# An antibody Fv at a helix, a turn and a terminal strand

The target is a pyridoxamine 5'-phosphate oxidase N-terminal domain-containing protein from Desulfobacterales: MFLISHQLKDFISQIKPAMVATADKTGRPNVSPKGSLRVLDEHHLLFADLRSPITTNNLKENPYLSMIGFDPATRTGWRIWGKAVEITDSGGLYDRLRDEYAAKGKVNYAIKVLVEKGMIF

The starting binder is an antibody Fv: VH: QVQLVQSGAEVKKPGSSVKVSCKASGGSISDNPVSWVRQAPGQGLEWMGWIYLGYDRTNYAQKFQGRVIITADESSNTAYMELNSLKSEDTAVYYCAKLRLIPLGTDPLVGSYVMDIWGQGTMVTVSS VL: DIVLTQTPLSLPVSLGDQASISCRSSQSLVFSDGDNLLHWYLQKPGQSPKLLIYKASNRASGVPDRFSGSGSGTDFTLKISRVEAEDLGVYFCSQPGVLLRYTFGAGTKLELK

The site has three parts: a helix carrying H6, Q7, D10, F11 and Q14, followed by I15; a turn and its flanking strands, from F70 to T76; and the terminal strand of M119, I120 and F121. Binder residues are marked heavy or light and numbered sequentially along each chain, while unmarked residues belong to the target. Every structure and binding effect here is a computed estimate, presumably reasonable but never measured.

## CDR-H3 and the two strands

The first design makes the replacement heavy P108Q in CDR-H3, where proline only grazes R75. With it installed, the binder is predicted to be superior, and this becomes the working design. Heavy Q108 forms a backbone hydrogen bond to R75. Removing the proline ring may let the loop settle against that strand.

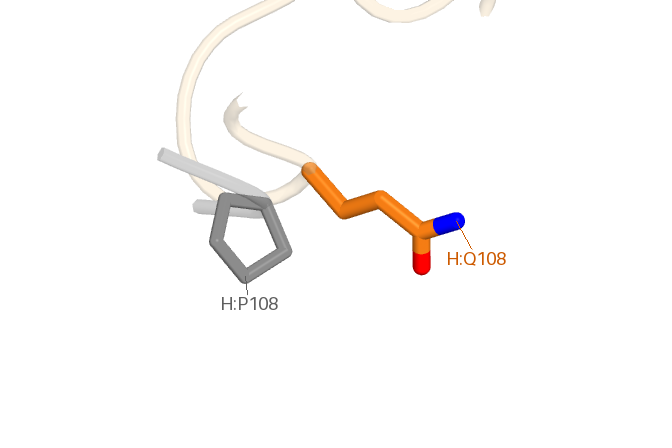
Heavy P108Q, with the old side chain gray and the new one orange; target residues, blue in these close-ups, are too distant to appear here. Dashes in these pictures mark polar contacts in a single prediction; only those that persist from model to model count as bonds in the text.

Next come heavy V110A and light F31Y. The valine rests on F121, and the phenylalanine on F11, T76, I120 and F121. Compared with the working design, the pair produces tighter predicted binding and is kept. Heavy A110 still meets F121, light Y31 retains all but T76, and heavy L104 now reaches F121. The smaller alanine may make room for that approach, though this design cannot divide the credit.

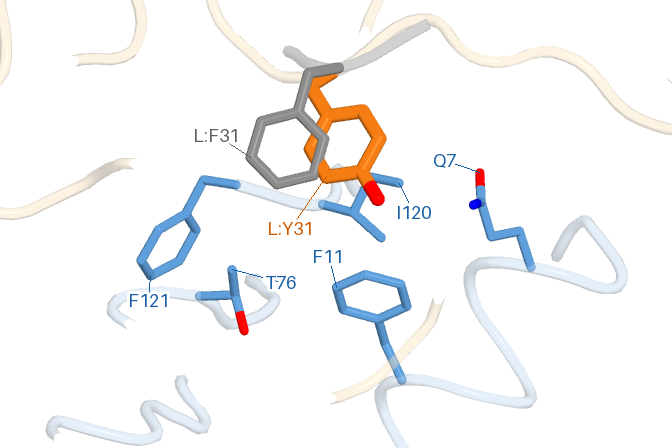
Light F31Y with target Q7, F11, T76, I120 and F121.

Heavy L109I alters a leucine whose backbone hydrogen-bonds to R75. This variant is expected to bind about as tightly as the working design, which stays unchanged. The isoleucine keeps the bond and touches F70; light S32 gains M119 while light L99 loses Q14. These small shifts may simply cancel.

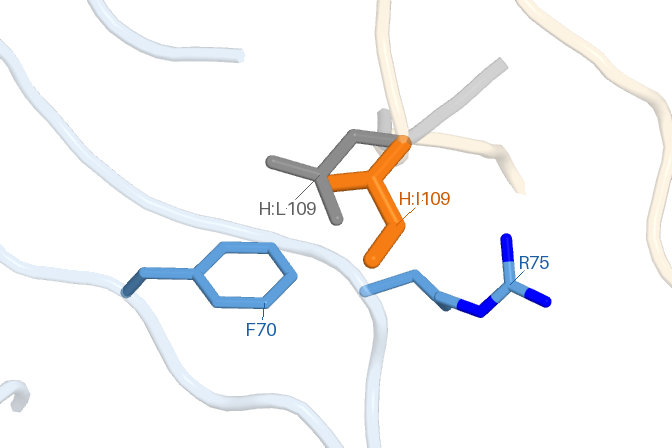
Heavy L109I with target F70 and R75.

## The turn and its neighbors

Heavy G111Q is paired with light L99N. The glycine shares a main-chain hydrogen bond with R75, and the leucine lies against Q14, I15 and D71. Once both are made, the binder is predicted to bind far more loosely, so neither is kept. No reliable pose emerges. A side chain at heavy 111 could crowd the backbone pairing, or asparagine could suit the nonpolar I15 poorly.

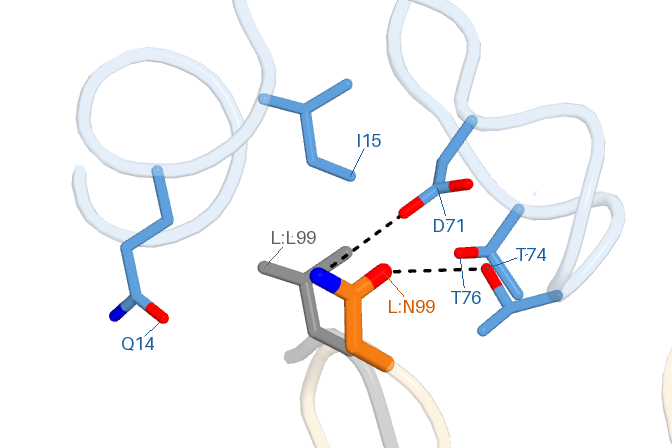
Light L99N with target Q14, I15, D71, T74 and T76.

Another design combines heavy L104F, at a leucine touching F121, with light D35E, at an aspartate without lasting target contact. The prediction is improved binding, and both join the working design. Heavy F104 stays on F121, while light E35 also makes no lasting contact. Ring-against-ring packing is a plausible gain, but neither replacement is tested alone.

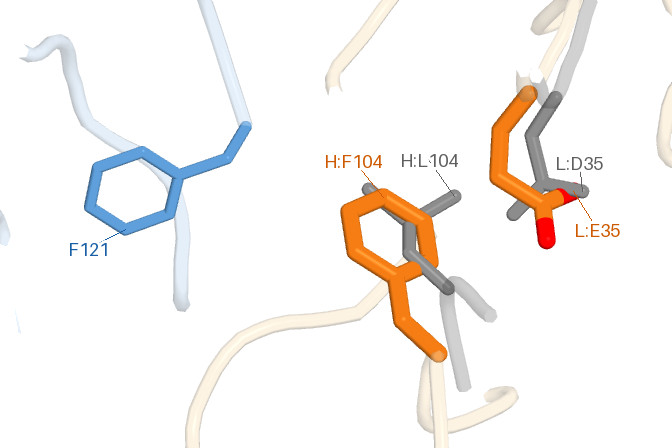
Heavy L104F and light D35E with target F121.

Heavy Y55G and light L100F change a tyrosine covering P72 and A73 and a leucine resting on T74. With these installed, the binder is expected to be far inferior, and they are dropped. Its placement on the target becomes uncertain. Glycine removes a broad packing surface, while phenylalanine may be too bulky beside T74; either could be responsible.

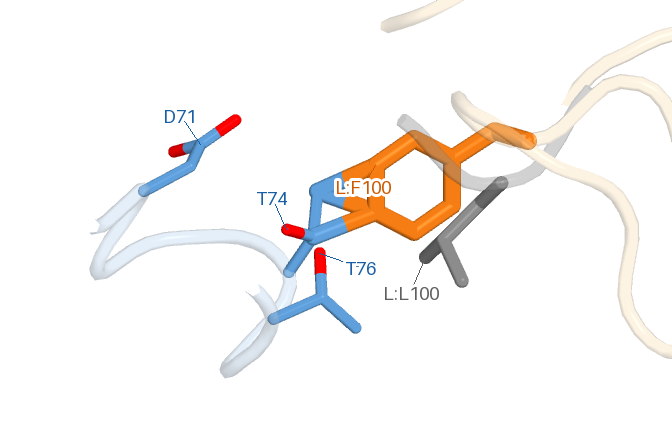
Light L100F with target D71, T74 and T76.

Heavy M115F, light V30E and light S32A arrive together. The methionine has no stable target contact, the valine brushes I120, and the serine touches M119 while pairing its backbone with I120. Against the working design, the trio produces tighter predicted binding and is carried forward. Contacts at these positions stay the same, but light S28 gains a backbone hydrogen bond to Q7. CDR-L1 may sit a little differently, though the contacts do not reveal which replacement helps.

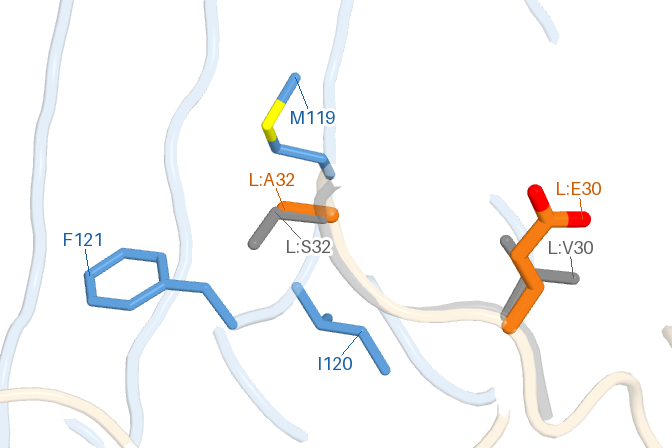
Light S32A and V30E with target M119, I120 and F121.

Now consider heavy R57N, heavy Y113D and light L99Q. The arginine forms a salt bridge with D71, the tyrosine hydrogen-bonds to the A73 backbone and lies along T74 and R75, and the leucine touches I15 and D71. This variant is modelled to bind far less tightly and is set aside. It has no dependable pose. Removing a positive charge and adding a negative one near the acidic turn may hurt, as may the lost packing.

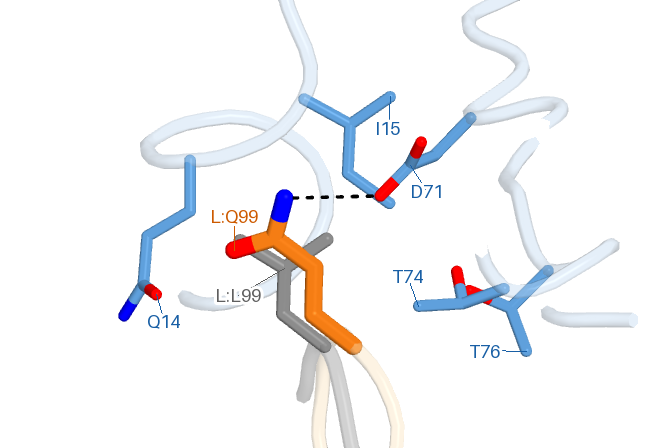
Light L99Q with target Q14, I15, D71, T74 and T76.

## The patch formed by F11, I120 and F121

Heavy L101M, heavy L109I and light Y31Q form the next design. Heavy L101 leans on R75, heavy L109 meets F70 and bonds to R75, and light Y31 spans F11, I120 and F121. Once these are made, predicted binding is far looser, and the working design stands. The methionine keeps R75, the isoleucine keeps only F70, and the glutamine keeps only I120. At Q7, packing by light I2 replaces the light S28 bond. Since heavy L109I was neutral earlier, the missing aromatic ring is the leading suspect.

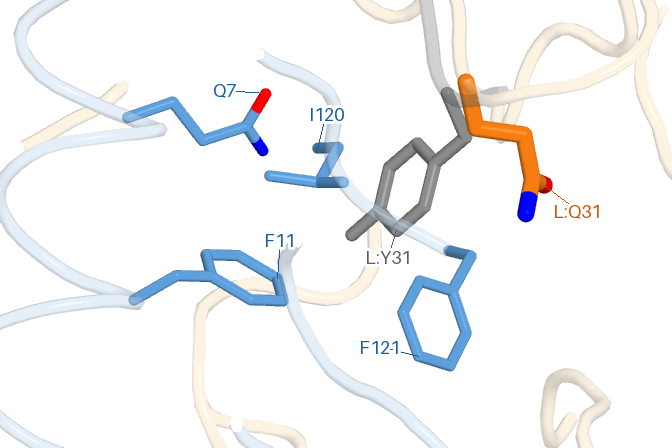
Light Y31Q with target Q7, F11, I120 and F121.

Light Y31F alone restores the original residue over F11, I120 and F121. The prediction is impaired binding, so tyrosine stays. Phenylalanine touches the same residues, light I2 gains Q7 and light A32 gains F121, but the light S28 bond to Q7 disappears. The hydroxyl therefore seems useful, perhaps for positioning CDR-L1, although it shows no hydrogen bond of its own to the target.

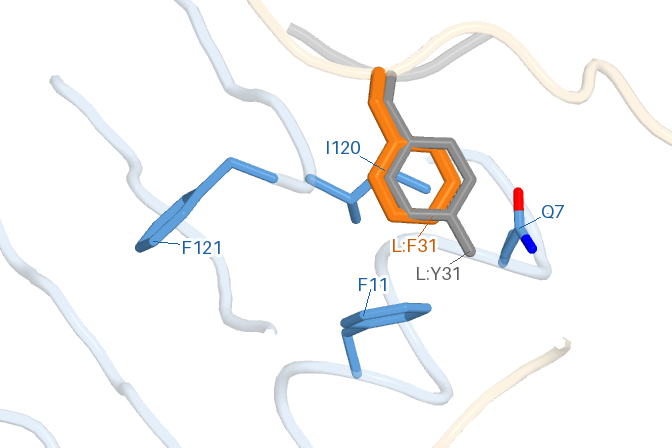
Light Y31F with target Q7, F11, I120 and F121.

## From D71 to the terminal strand

Light L99D changes the leucine lying against I15 and D71. With it installed, the binder is predicted to be inferior, and leucine is retained. The aspartate loses that packing and brings its negative charge close to D71. Elsewhere, light A32 gains F121 and light Q27 loses H6. Repulsion probably adds to the loss of nonpolar contact, a loss the asparagine and glutamine variants may share.

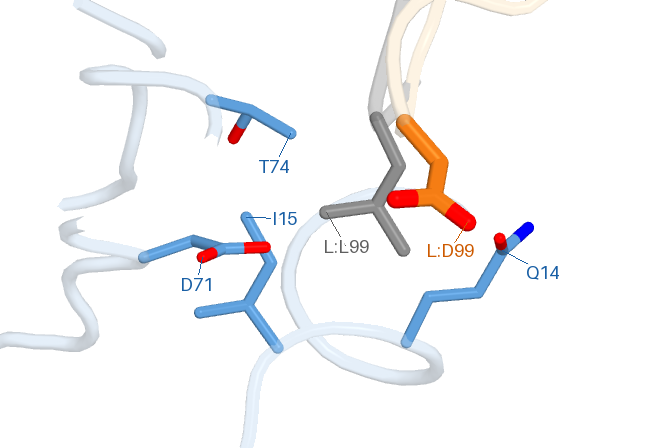
Light L99D with target Q14, I15, D71 and T74.

Heavy Y113Q replaces the tyrosine that bonds to the A73 backbone and covers T74 and R75. It produces predicted binding about equivalent to the working design and is not taken up. Glutamine bonds to the T74 backbone instead, while heavy R57 gains A73 and light Q27 loses H6. The ring appears dispensable when another donor can reach the turn.

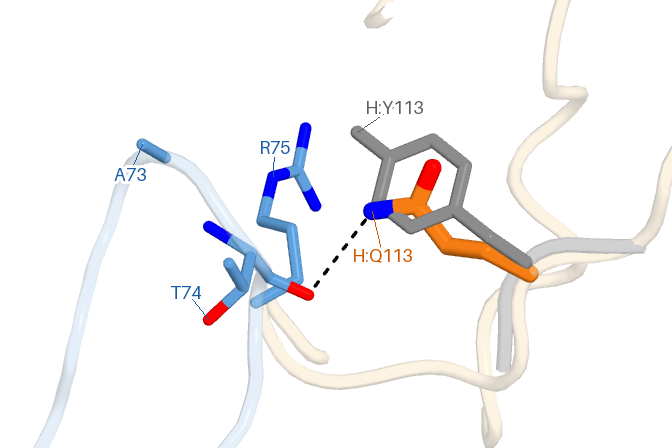
Heavy Y113Q with target A73, T74 and R75.

Heavy T106G, heavy Y113F and light Y31E change a threonine without persistent contact, the tyrosine on A73, T74 and R75, and the tyrosine on F11, I120 and F121. This variant is expected to bind far less tightly and is discarded. The glycine remains out of contact, the phenylalanine keeps its packing but loses the A73 bond, and the glutamate retains only I120. Light I2 again takes over from light S28 at Q7. Both the missing donor and the charge on a nonpolar patch could contribute.

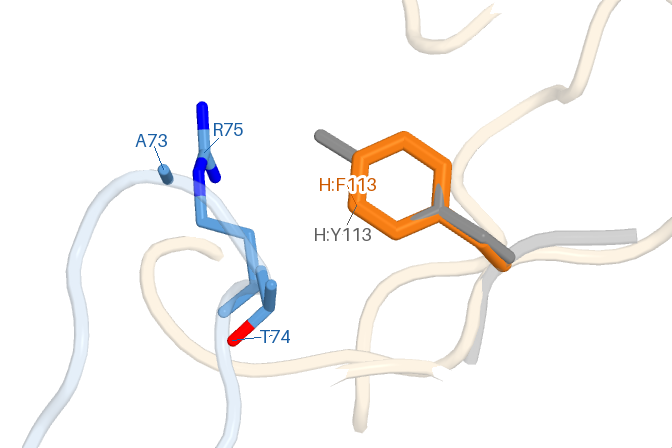
Heavy Y113F with target A73, T74 and R75.

Heavy R57S, heavy G111T and light A32H act on the D71 salt bridge, the backbone pairing with R75, and the alanine that touches M119 and pairs with I120. Once they are made, the binder is modelled to bind far more loosely, and none is kept. No trustworthy pose is found. The salt bridge cannot survive, and larger side chains may obstruct either backbone pairing, but these effects cannot be separated.

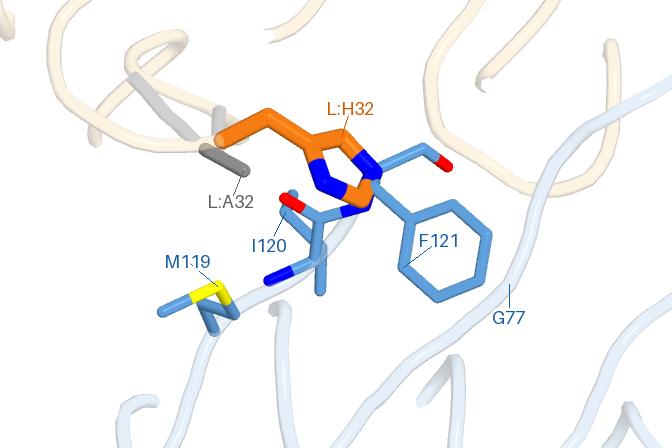
Light A32H, laid onto the earlier design's pose, with target G77, M119, I120 and F121.

Heavy Y52H, heavy L109F and light Y31E alter the tyrosine on A73, the leucine at F70 and R75, and the tyrosine over F11, I120 and F121. The prediction is greatly impaired binding, leaving the working design in place. Histidine keeps A73, phenylalanine only skims F70 and R75, and glutamate again holds just I120. Heavy R57 gains A73 and heavy Q108 bonds to R75, but heavy Y113 and light S28 lose their hydrogen bonds. Every design lacking a ring at light 31 fares poorly, though each carries other replacements.

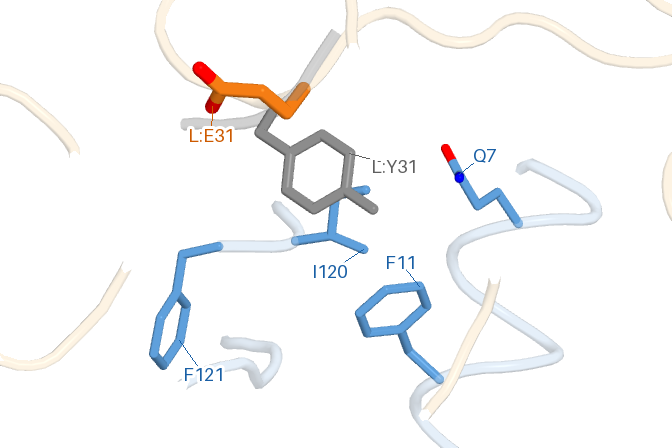
Light Y31E with target Q7, F11, I120 and F121.

## What the target wants

The best design carries heavy L104F, P108Q, V110A and M115F, with light V30E, F31Y, S32A and D35E. It is predicted to bind far better than the start, through a confidently modelled interface.

Its sequence is: VH: QVQLVQSGAEVKKPGSSVKVSCKASGGSISDNPVSWVRQAPGQGLEWMGWIYLGYDRTNYAQKFQGRVIITADESSNTAYMELNSLKSEDTAVYYCAKLRLIPFGTDQLAGSYVFDIWGQGTMVTVSS VL: DIVLTQTPLSLPVSLGDQASISCRSSQSLEYADGENLLHWYLQKPGQSPKLLIYKASNRASGVPDRFSGSGSGTDFTLKISRVEAEDLGVYFCSQPGVLLRYTFGAGTKLELK

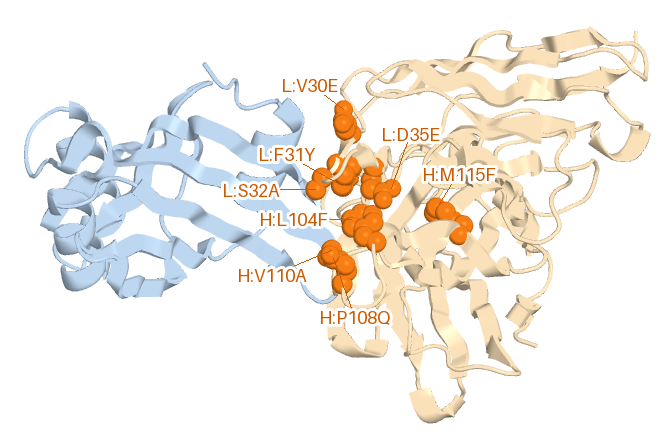
The final complex, with the target pale blue, the binder pale orange and side chains that differ from the start as orange spheres.

The predictions favor an aromatic residue at light 31 over F11, I120 and F121, with tyrosine ahead of phenylalanine. Heavy F104 and A110 accompany it at F121. Small residues appear to suit the backbone pairings of heavy G111 with R75 and light A32 with I120, while heavy 109 accepts leucine or isoleucine.

At the turn, the favored arrangement has positive heavy R57 opposite D71, nonpolar light L99 against I15, and a hydrogen-bond donor, tyrosine or glutamine, at heavy 113. Heavy W50, Y52 and Y55 and light L100 cover P72 to T74, and light Q27, S28 and V98 hold the helix, although none of these is tested alone.

The predictions argue against a negative charge at light 99 beside D71. Less directly, since the evidence comes from combined replacements, they discourage losing the ring at light 31, removing the D71 salt bridge, or adding bulk at heavy 111.